Fitting a minibinder to a Dokdonia META domain protein

A phenylalanine ends the chain of the target, a META domain-containing protein from Dokdonia. With another phenylalanine two residues earlier, it forms an aromatic patch beside a stretch of strands and loops. All structures and binding changes here come from computation, not measurement.

The target sequence: MFTMILRLHIFWITLLGMTYSCTITQKVSVQDESSIFAGTFIVNTLYDQEIEGDDLNLKINDRTSKISGLSGCNTYSVGFTKNKNSVTFSQPITTRIMCNEVAMNKERQFLNIFTTTKEFSIKKDTLILYDNGKEILKATRFIF

The starting binder, a 76-residue minibinder: SEEERRKRIVEELIEAGREAIENADLEELKRVFKELGAMFLQIDDYIKDPLTSRDLMKEMMRVLRAQKREIERREQ

Computed backbone of the complex, before any changes:
Amino acid sequence: MFTMILRLHIFWITLLGMTYSCTITQKVSVQDESSIFAGTFIVNTLYDQEIEGDDLNLKINDRTSKISGLSGCNTYSVGFTKNKNSVTFSQPITTRIMCNEVAMNKERQFLNIFTTTKEFSIKKDTLILYDNGKEILKATRFIF
Amino acid sequence: SEEERRKRIVEELIEAGREAIENADLEELKRVFKELGAMFLQIDDYIKDPLTSRDLMKEMMRVLRAQKREIERREQ
């Protein structure tokens, strides 16, 4: 009597063991480089203002979780953490050159995105940063 | 120094690109664009002074955008 019950438990445990070994492989996805949070982007729009030129840009390095580039008058570096479409940023580190008031105001607005951004999207060559569904920055990928 | 050598390479690439545009040499312009792009992406590896890096990065991005516009114009 007792040995038959024990055999059924061993069989059940063995079946559970087989099912456990299939859990890891489905989280690794290979994505096209154009769809990931990485690459060099030139800012087109910042807080609904059109940005001309190339003095506002983002070099996004997904391996190091850092963004660097030009914030207008200065350079900057910032860390990030992302989960799906959500992103948060560290305090930016910047150079401290003084330019004219217009340039300094644009720089402060740009750097403010690292405090206000909650989400991002990348579709092909377009990066958009959002604050609760409101677009705060749009940028275009620069392809080398 | 290595930093001075790398800055000279960047300056030579900028001049070579200007000459390639002037001479309508698309193959040379494409070569220069790729090499200058690599130097831009790696700037923090060879320029340690943040102010020097800032000034060089601004110039390189301006030049790279101009080179890319010219390449695209000629390929259309």
């Amino acid at each position: 009597m007792f040995t038959m019950i024990l055999r059924l438990h061993i069989f059940w445990i063995t079946l559970l063991g087989m099912t456990y070994s299939c859990t890891i492989t489905q989280k690794v996805s290979v994505q096209d480089e154009s769809s990931i949070f990485a690459g060099t982007f030139i800012v087109n729009t910042l807080y609904d203002q059109e940005i001309e030129g190339d003095d506002l840009n983002l070099k996004i390095n997904d391996r190091t979780s850092k963004i660097s580039g030009l914030s207008g008058c200065n350079t900057y570096s910032v860390g990030f953490t992302k989960n799906k479409n959500s992103v948060t940023f560290s305090q930016p580190i910047t150079t401290r050159i003084m330019c004219n008031e217009v340039a300094m105001n644009k720089e402060r607005q740009f750097l403010n995105i690292f405090t206000t951004t909650k989400e991002f999207s990348i579709k092909k060559d377009t990066l958009i940063l959002y604050d609760n569904g409101k677009e705060i920055l749009k940028a275009t990928r620069f392809i080398f | 120094s290595e930093e001075e050598r790398r800055k000279r390479i960047v300056e030579e690439l900028i001049e070579a690109g200007r000459e390639a545009i002037e001479n309508a040499d698309l193959e040379e312009l494409k070569r220069v664009f790729k090499e200058l792009g690599a130097m831009f992406l790696q700037i923090d590896d060879y320029i340690k002074d943040p102010l020097t890096s800032r000034d060089l990065m601004k110039e390189m991005m301006r030049v790279l955008r101009a080179q890319k516009r010219e390449i695209e114009r000629r390929e259309q």

The binder's second and third helices face the target. Binder F33, L41 and L64 gather at the aromatic patch, target F142 and F144, while binder L51 and R54 lie against target I97. Each round mutates the best design so far, and every mutation is in the binder.

Is the variant with P50I and L64R predicted to bind less well than the starting design? Yes, far less well. Binder P50 only grazes target T95, while binder L64 rests on target F142 and F144. The variant has no reliable placement. A charge on that nonpolar patch may be costly, but the two mutations cannot be judged separately.

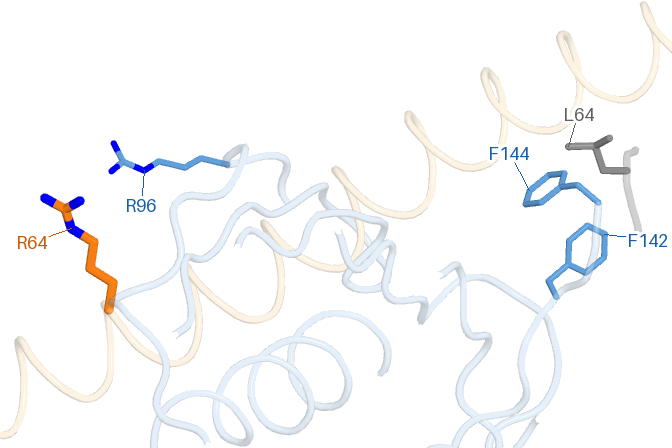
L64R laid onto the earlier pose near target R96, F142 and F144, with the old side chain gray, the new one orange and target residues blue. These views use one predicted model apiece and draw its polar contacts as dashes; the discussion ignores those that don't recur across predictions.

Would K58F be preferred over the starting design? No, the original is predicted to bind much better. Binder K58 forms a salt bridge with target D55, lies along L70 and hydrogen bonds to the G72 backbone. Phenylalanine can make neither polar bond, which may be why no dependable pose emerges.

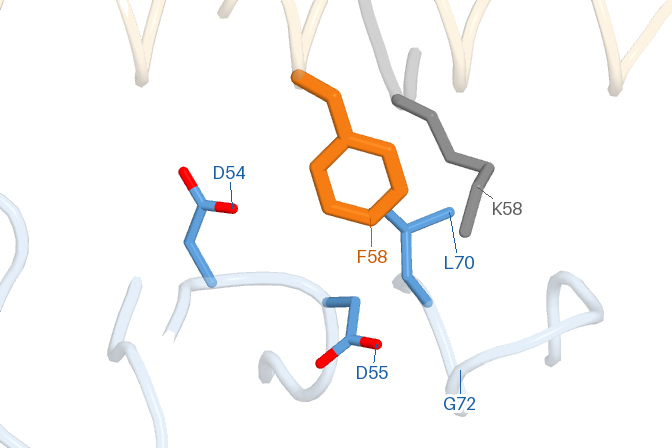
K58F with target D54, D55, L70 and G72.

Is L41V a predicted gain or loss for binding? Seemingly a gain. The smaller valine touches target F144, as leucine does. Nearby, binder D44 gains a salt bridge with target K59 and binder M61 reaches target F142, while binder F40 leaves F144. The shorter side chain may let the helices settle differently. L41V is carried forward.

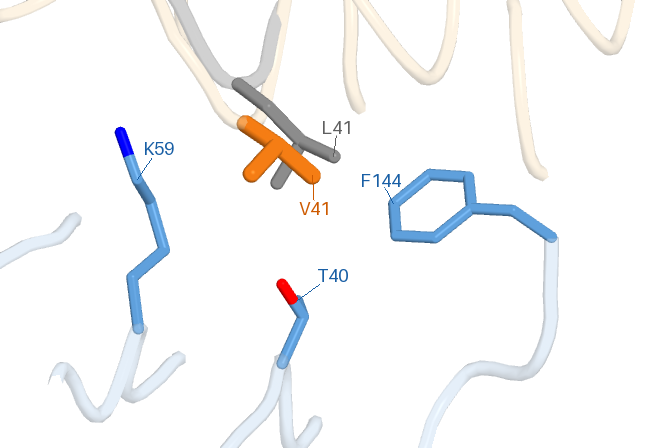
L41V with target T40, K59 and F144.

Is K58Y expected to bind less well than the best design so far, now the L41V design? Yes, by a wide margin, and its placement is uncertain. Tyrosine can donate a hydrogen bond, but it lacks the charge that pairs lysine with target D55, and its rigid ring probably suits this spot poorly.

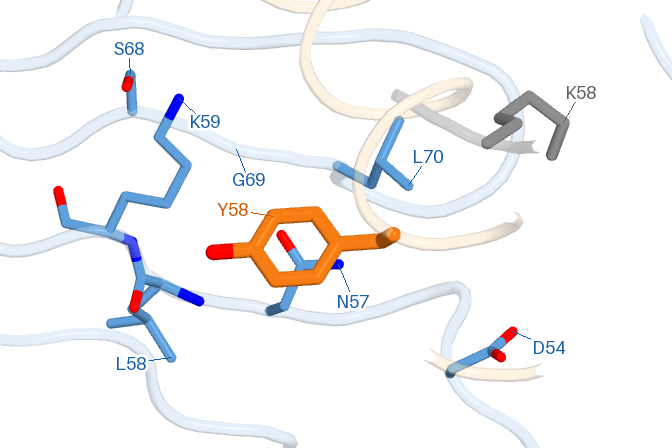
K58Y laid onto the earlier pose near target D54, N57, K59 and L70.

Would the prediction favor F40Y over the best design so far? No, neither binds better. Tyrosine keeps the contact with target K59 and adds F144, but this position's backbone hydrogen bond to K59 goes, and binder M61 leaves target I42. The changes may cancel, and F40 stays.

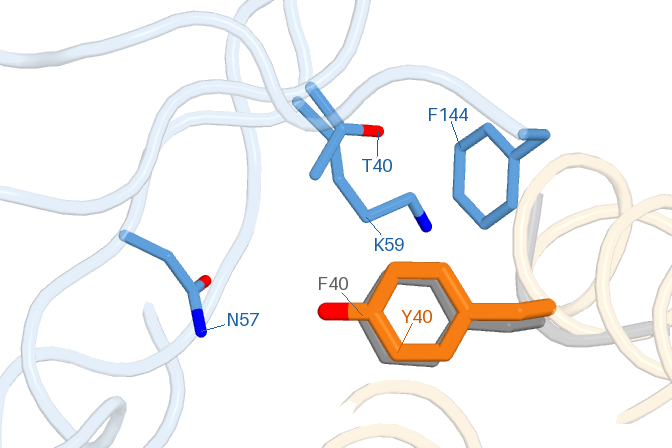
F40Y with target T40, N57, K59 and F144.

Do D44E and M61F together make a modelled gain or loss? Seemingly a gain. Binder E44 keeps the aspartate's salt bridge with target K59 and hydrogen bond to S68. Binder F61 retains target I42 and trades D54 and F142 for D55, N57 and L70, while binder R65 moves its salt bridge from target D54 to D55. The ring may fill this space better, though neither mutation is tested alone. Both are carried forward alongside L41V.

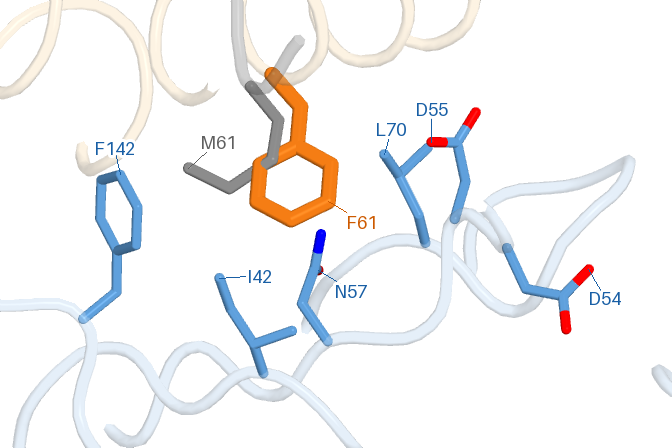
M61F with target I42, D54, D55, N57, L70 and F142.

Does the variant with P50Q and K58R bind less well in the prediction? Yes, far less well, with no trustworthy pose. Arginine preserves the positive charge, but its broad tip may not fit lysine's place among target D55, L70 and G72. Replacing the proline near target T95 could also be responsible.

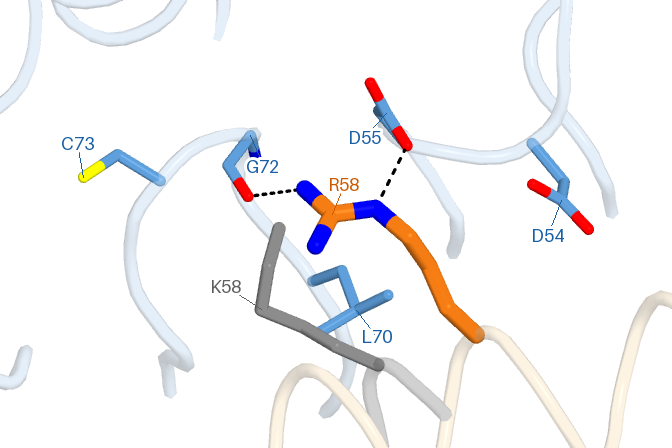
K58R with target D54, D55, L70, G72 and C73.

Would R54P be expected to outdo the best design so far? No, the two come out about level. Binder R54 hydrogen bonds to the backbone of target C73 and rests against T75 and I97. Proline gives up that bond, keeps both other contacts and adds N74 and T95. Elsewhere, binder E44 loses its salt bridge and binder F40 gains target T40 and F144. New packing may offset the lost bonds, and R54 is retained.

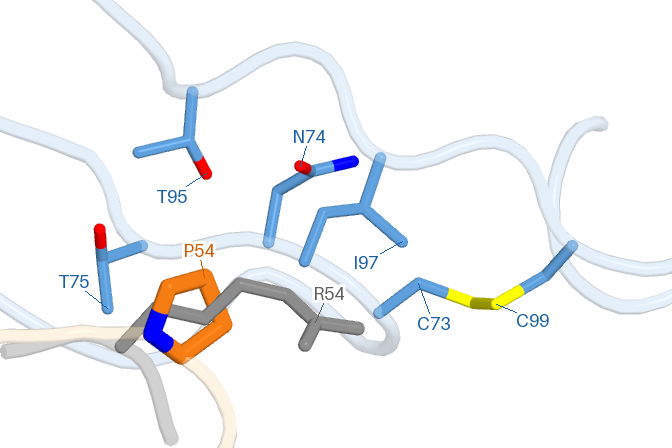
R54P with target C73, N74, T75, T95 and I97.

Is pairing F33M with L64F a computed gain or loss? Seemingly a large loss. Binder F64 touches target F142 and F144 as leucine does, but binder M33 reaches only F144. Binder K34 and V41 also leave F144, and binder K58 loses its salt bridge with target D55. Moving the ring from one helix to the other may disturb the fit well beyond the patch.

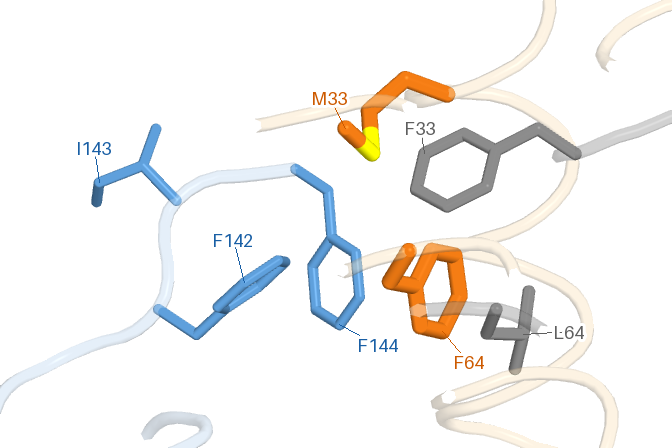
L64F and F33M with target F142, I143 and F144.

Is R54K predicted to weaken binding? Yes, greatly. Lysine keeps the charge, the hydrogen bond to the target C73 backbone and the contact with I97, but misses T75. Binder L51 also comes off target I97, and binder E44 loses its bond to target S68. Charge and the C73 bond are apparently not enough at this position.

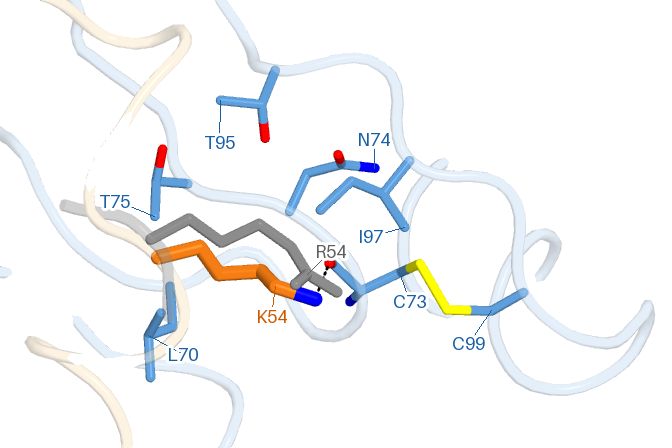
R54K with target C73, N74, T75, T95 and I97.

Would E44V be preferred for engaging the target? No, the best design so far is predicted to bind far better. Glutamate pairs with target K59 and hydrogen bonds to S68, whereas the short, nonpolar valine merely brushes K59. Binder V41 also loses its backbone bond to K59. Losing these polar links together is a likely cause.

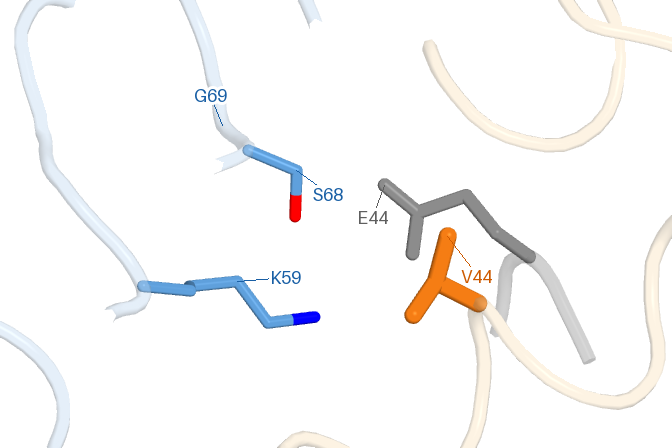
E44V with target K59, S68 and G69.

Does the prediction make K58W a gain or a loss? Seemingly a heavy loss, with no settled pose. Like the other aromatic replacements, tryptophan puts an uncharged ring where a slender lysine reaches target D55 and G72. Extra surface to offer target L70 appears to be no substitute.

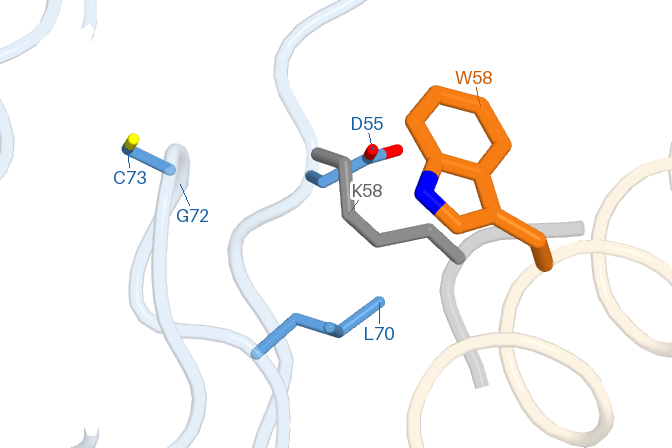
K58W laid onto the earlier pose near target D55, L70, G72 and C73.

Is R54M expected to bind less well than the best design so far? Yes, much less well. Methionine keeps target T75 but loses I97 and the bond to C73. The binder shifts, and its L51 leaves target T95 and I97. Arginine and proline touch both T75 and I97, while lysine and methionine each miss one, which suggests that spanning the two matters.

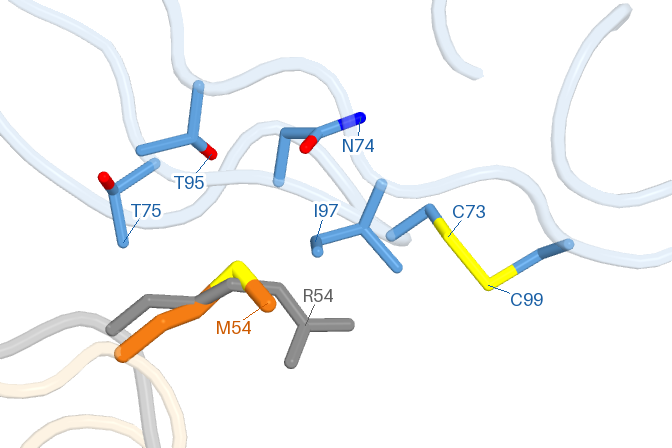
R54M with target C73, N74, T75, T95 and I97.

Would F61I with L64I be favored in the prediction? No, the best design so far wins by a long way. Binder F61 spreads across target I42, D55, N57 and L70, and binder L64 covers target F142 and F144. The variant cannot be placed reliably. Isoleucine is nonpolar too, but it branches near the backbone and may fit either spot poorly.

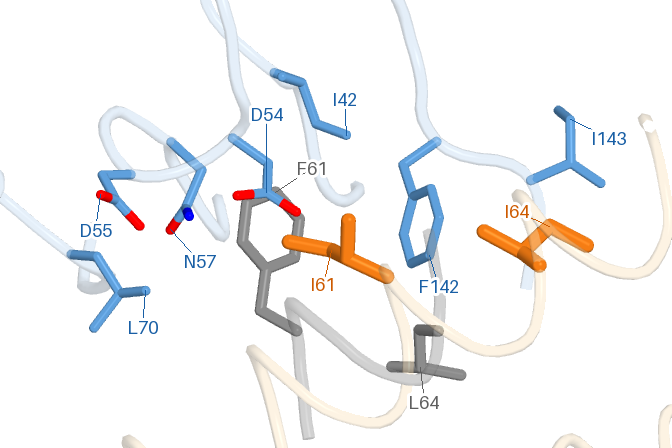
F61I and L64I with target I42, D55, N57, L70 and F142.

Is F61I with L64A a predicted gain or loss? Seemingly a large loss, again without a credible pose. Alanine offers little to target F142 and F144, and isoleucine has less reach than the ring it replaces. This round and the previous one share F61I, but both also remove binder L64, so the cause stays open.

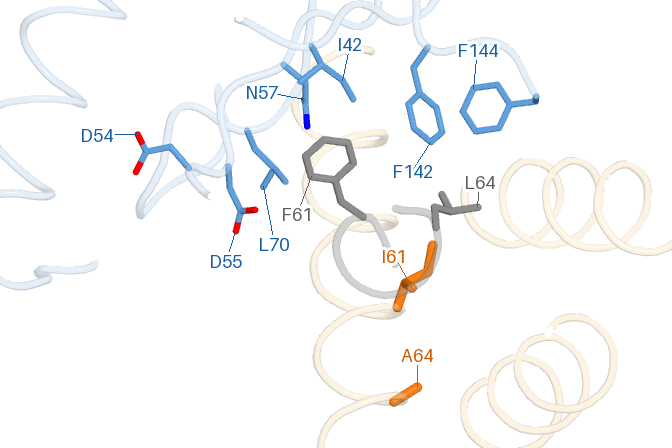
F61I and L64A laid onto the earlier pose near target I42, L70, F142 and F144.

Does combining E44Q and R54K weaken modelled binding? Yes, severely. Binder Q44 touches target K59 and makes a backbone hydrogen bond with S68, while the salt bridge to K59 passes to binder D45. Binder K54 touches target C73 and I97 without the hydrogen bond or the T75 contact. R54K alone already costs a great deal, so glutamine's share is unknown.

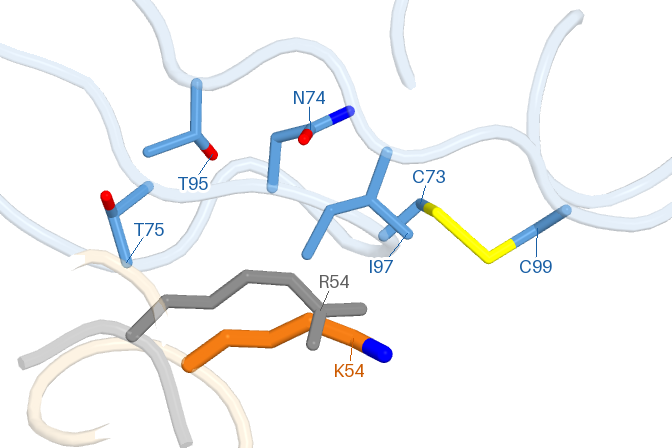
R54K with target C73, N74, T75, T95 and I97.

Would R54I be preferred over the best design so far? No, the arginine design is predicted to bind far better. The variant has no firm placement, so there are no new contacts to explain the result. A nonpolar side chain alone does not seem sufficient beside target T75 and I97.

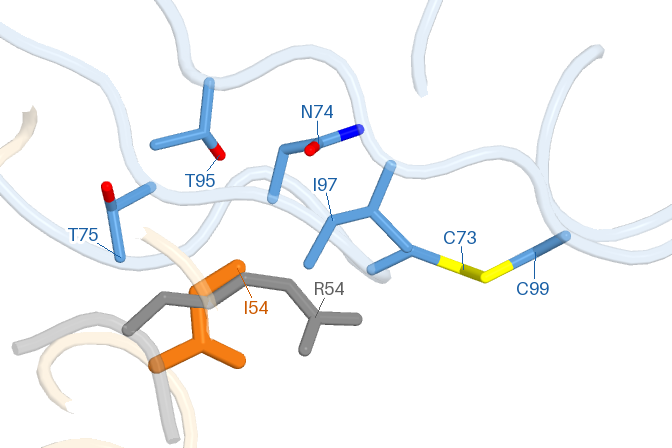
R54I with target C73, N74, T75, T95 and I97.

Is R54W an expected gain or loss? Seemingly a steep loss, and its pose is also unresolved. Tryptophan is large and can donate a hydrogen bond, but its rigid rings may be unable to lie across target T75 and I97 as arginine does.

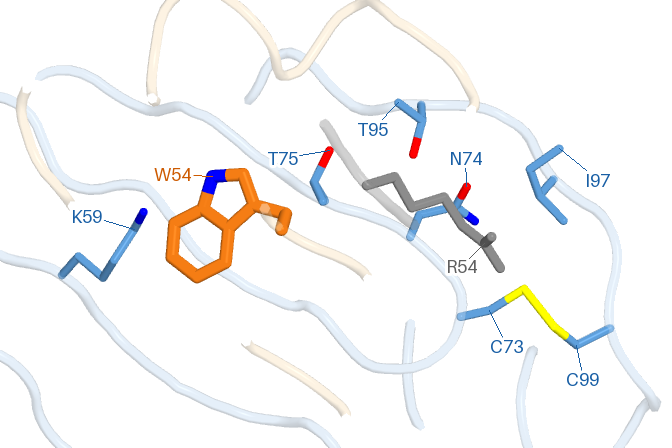
R54W laid onto the earlier pose near target C73, T75, T95 and I97.

Is the variant with F33R and L64Y predicted to bind less well? Yes, less well. Binder R33 gives up target F142 and F144 and only skims I143. Binder Y64 keeps both rings and hydrogen bonds to the I143 backbone, but binder K68 loses its own bond there and its contact with F142. The new bond may simply replace the old one while nonpolar cover is lost.

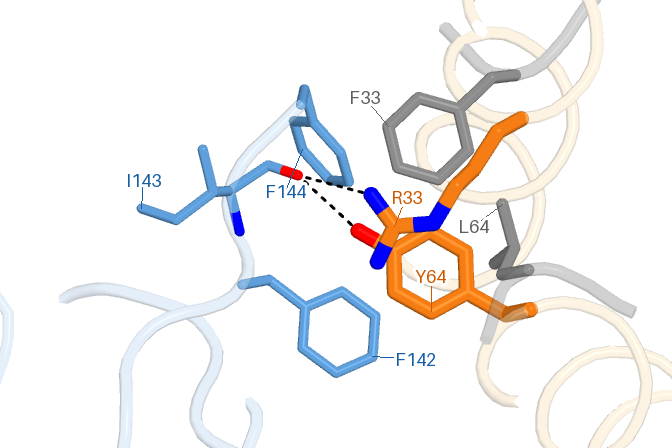
L64Y and F33R with target F142, I143 and F144.

The best design overall carries L41V, D44E and M61F. It is predicted to bind far better than the starting design, and its interface is modelled with confidence.

Its sequence: SEEERRKRIVEELIEAGREAIENADLEELKRVFKELGAMFVQIEDYIKDPLTSRDLMKEMFRVLRAQKREIERREQ

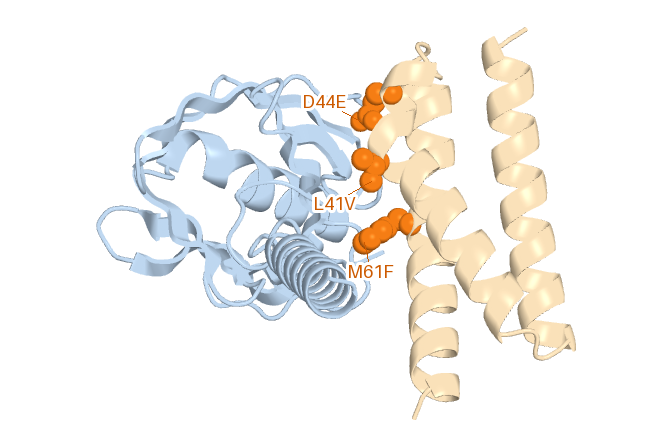
The final complex, with the target pale blue, the binder pale orange and side chains that differ from the start as orange spheres.

On this target, the predictions favor nonpolar cover for F142 and F144, supplied by binder F33, V41 and L64, with binder K68 bonding to the target I143 backbone. Valine does better than leucine at 41, and phenylalanine and tyrosine are about equal at 40. Every variant that changes 33 or 64 loses ground, though always with a second mutation present.

Across the middle of the site, they favor lysine at binder 58, reaching target D55, L70 and G72, and an acid at binder 44, facing target K59 and S68. Glutamate at 44 is favored together with phenylalanine at 61, which spans target I42 and L70. Binder 54 appears to need contact with both target T75 and I97, which arginine and proline provide, with binder L51 alongside.

The predictions count against aromatic rings at 58, valine at 44, and lysine, methionine, isoleucine or tryptophan at 54. Keeping a charge or a nonpolar character is not always enough here, so the shape of each side chain probably matters too.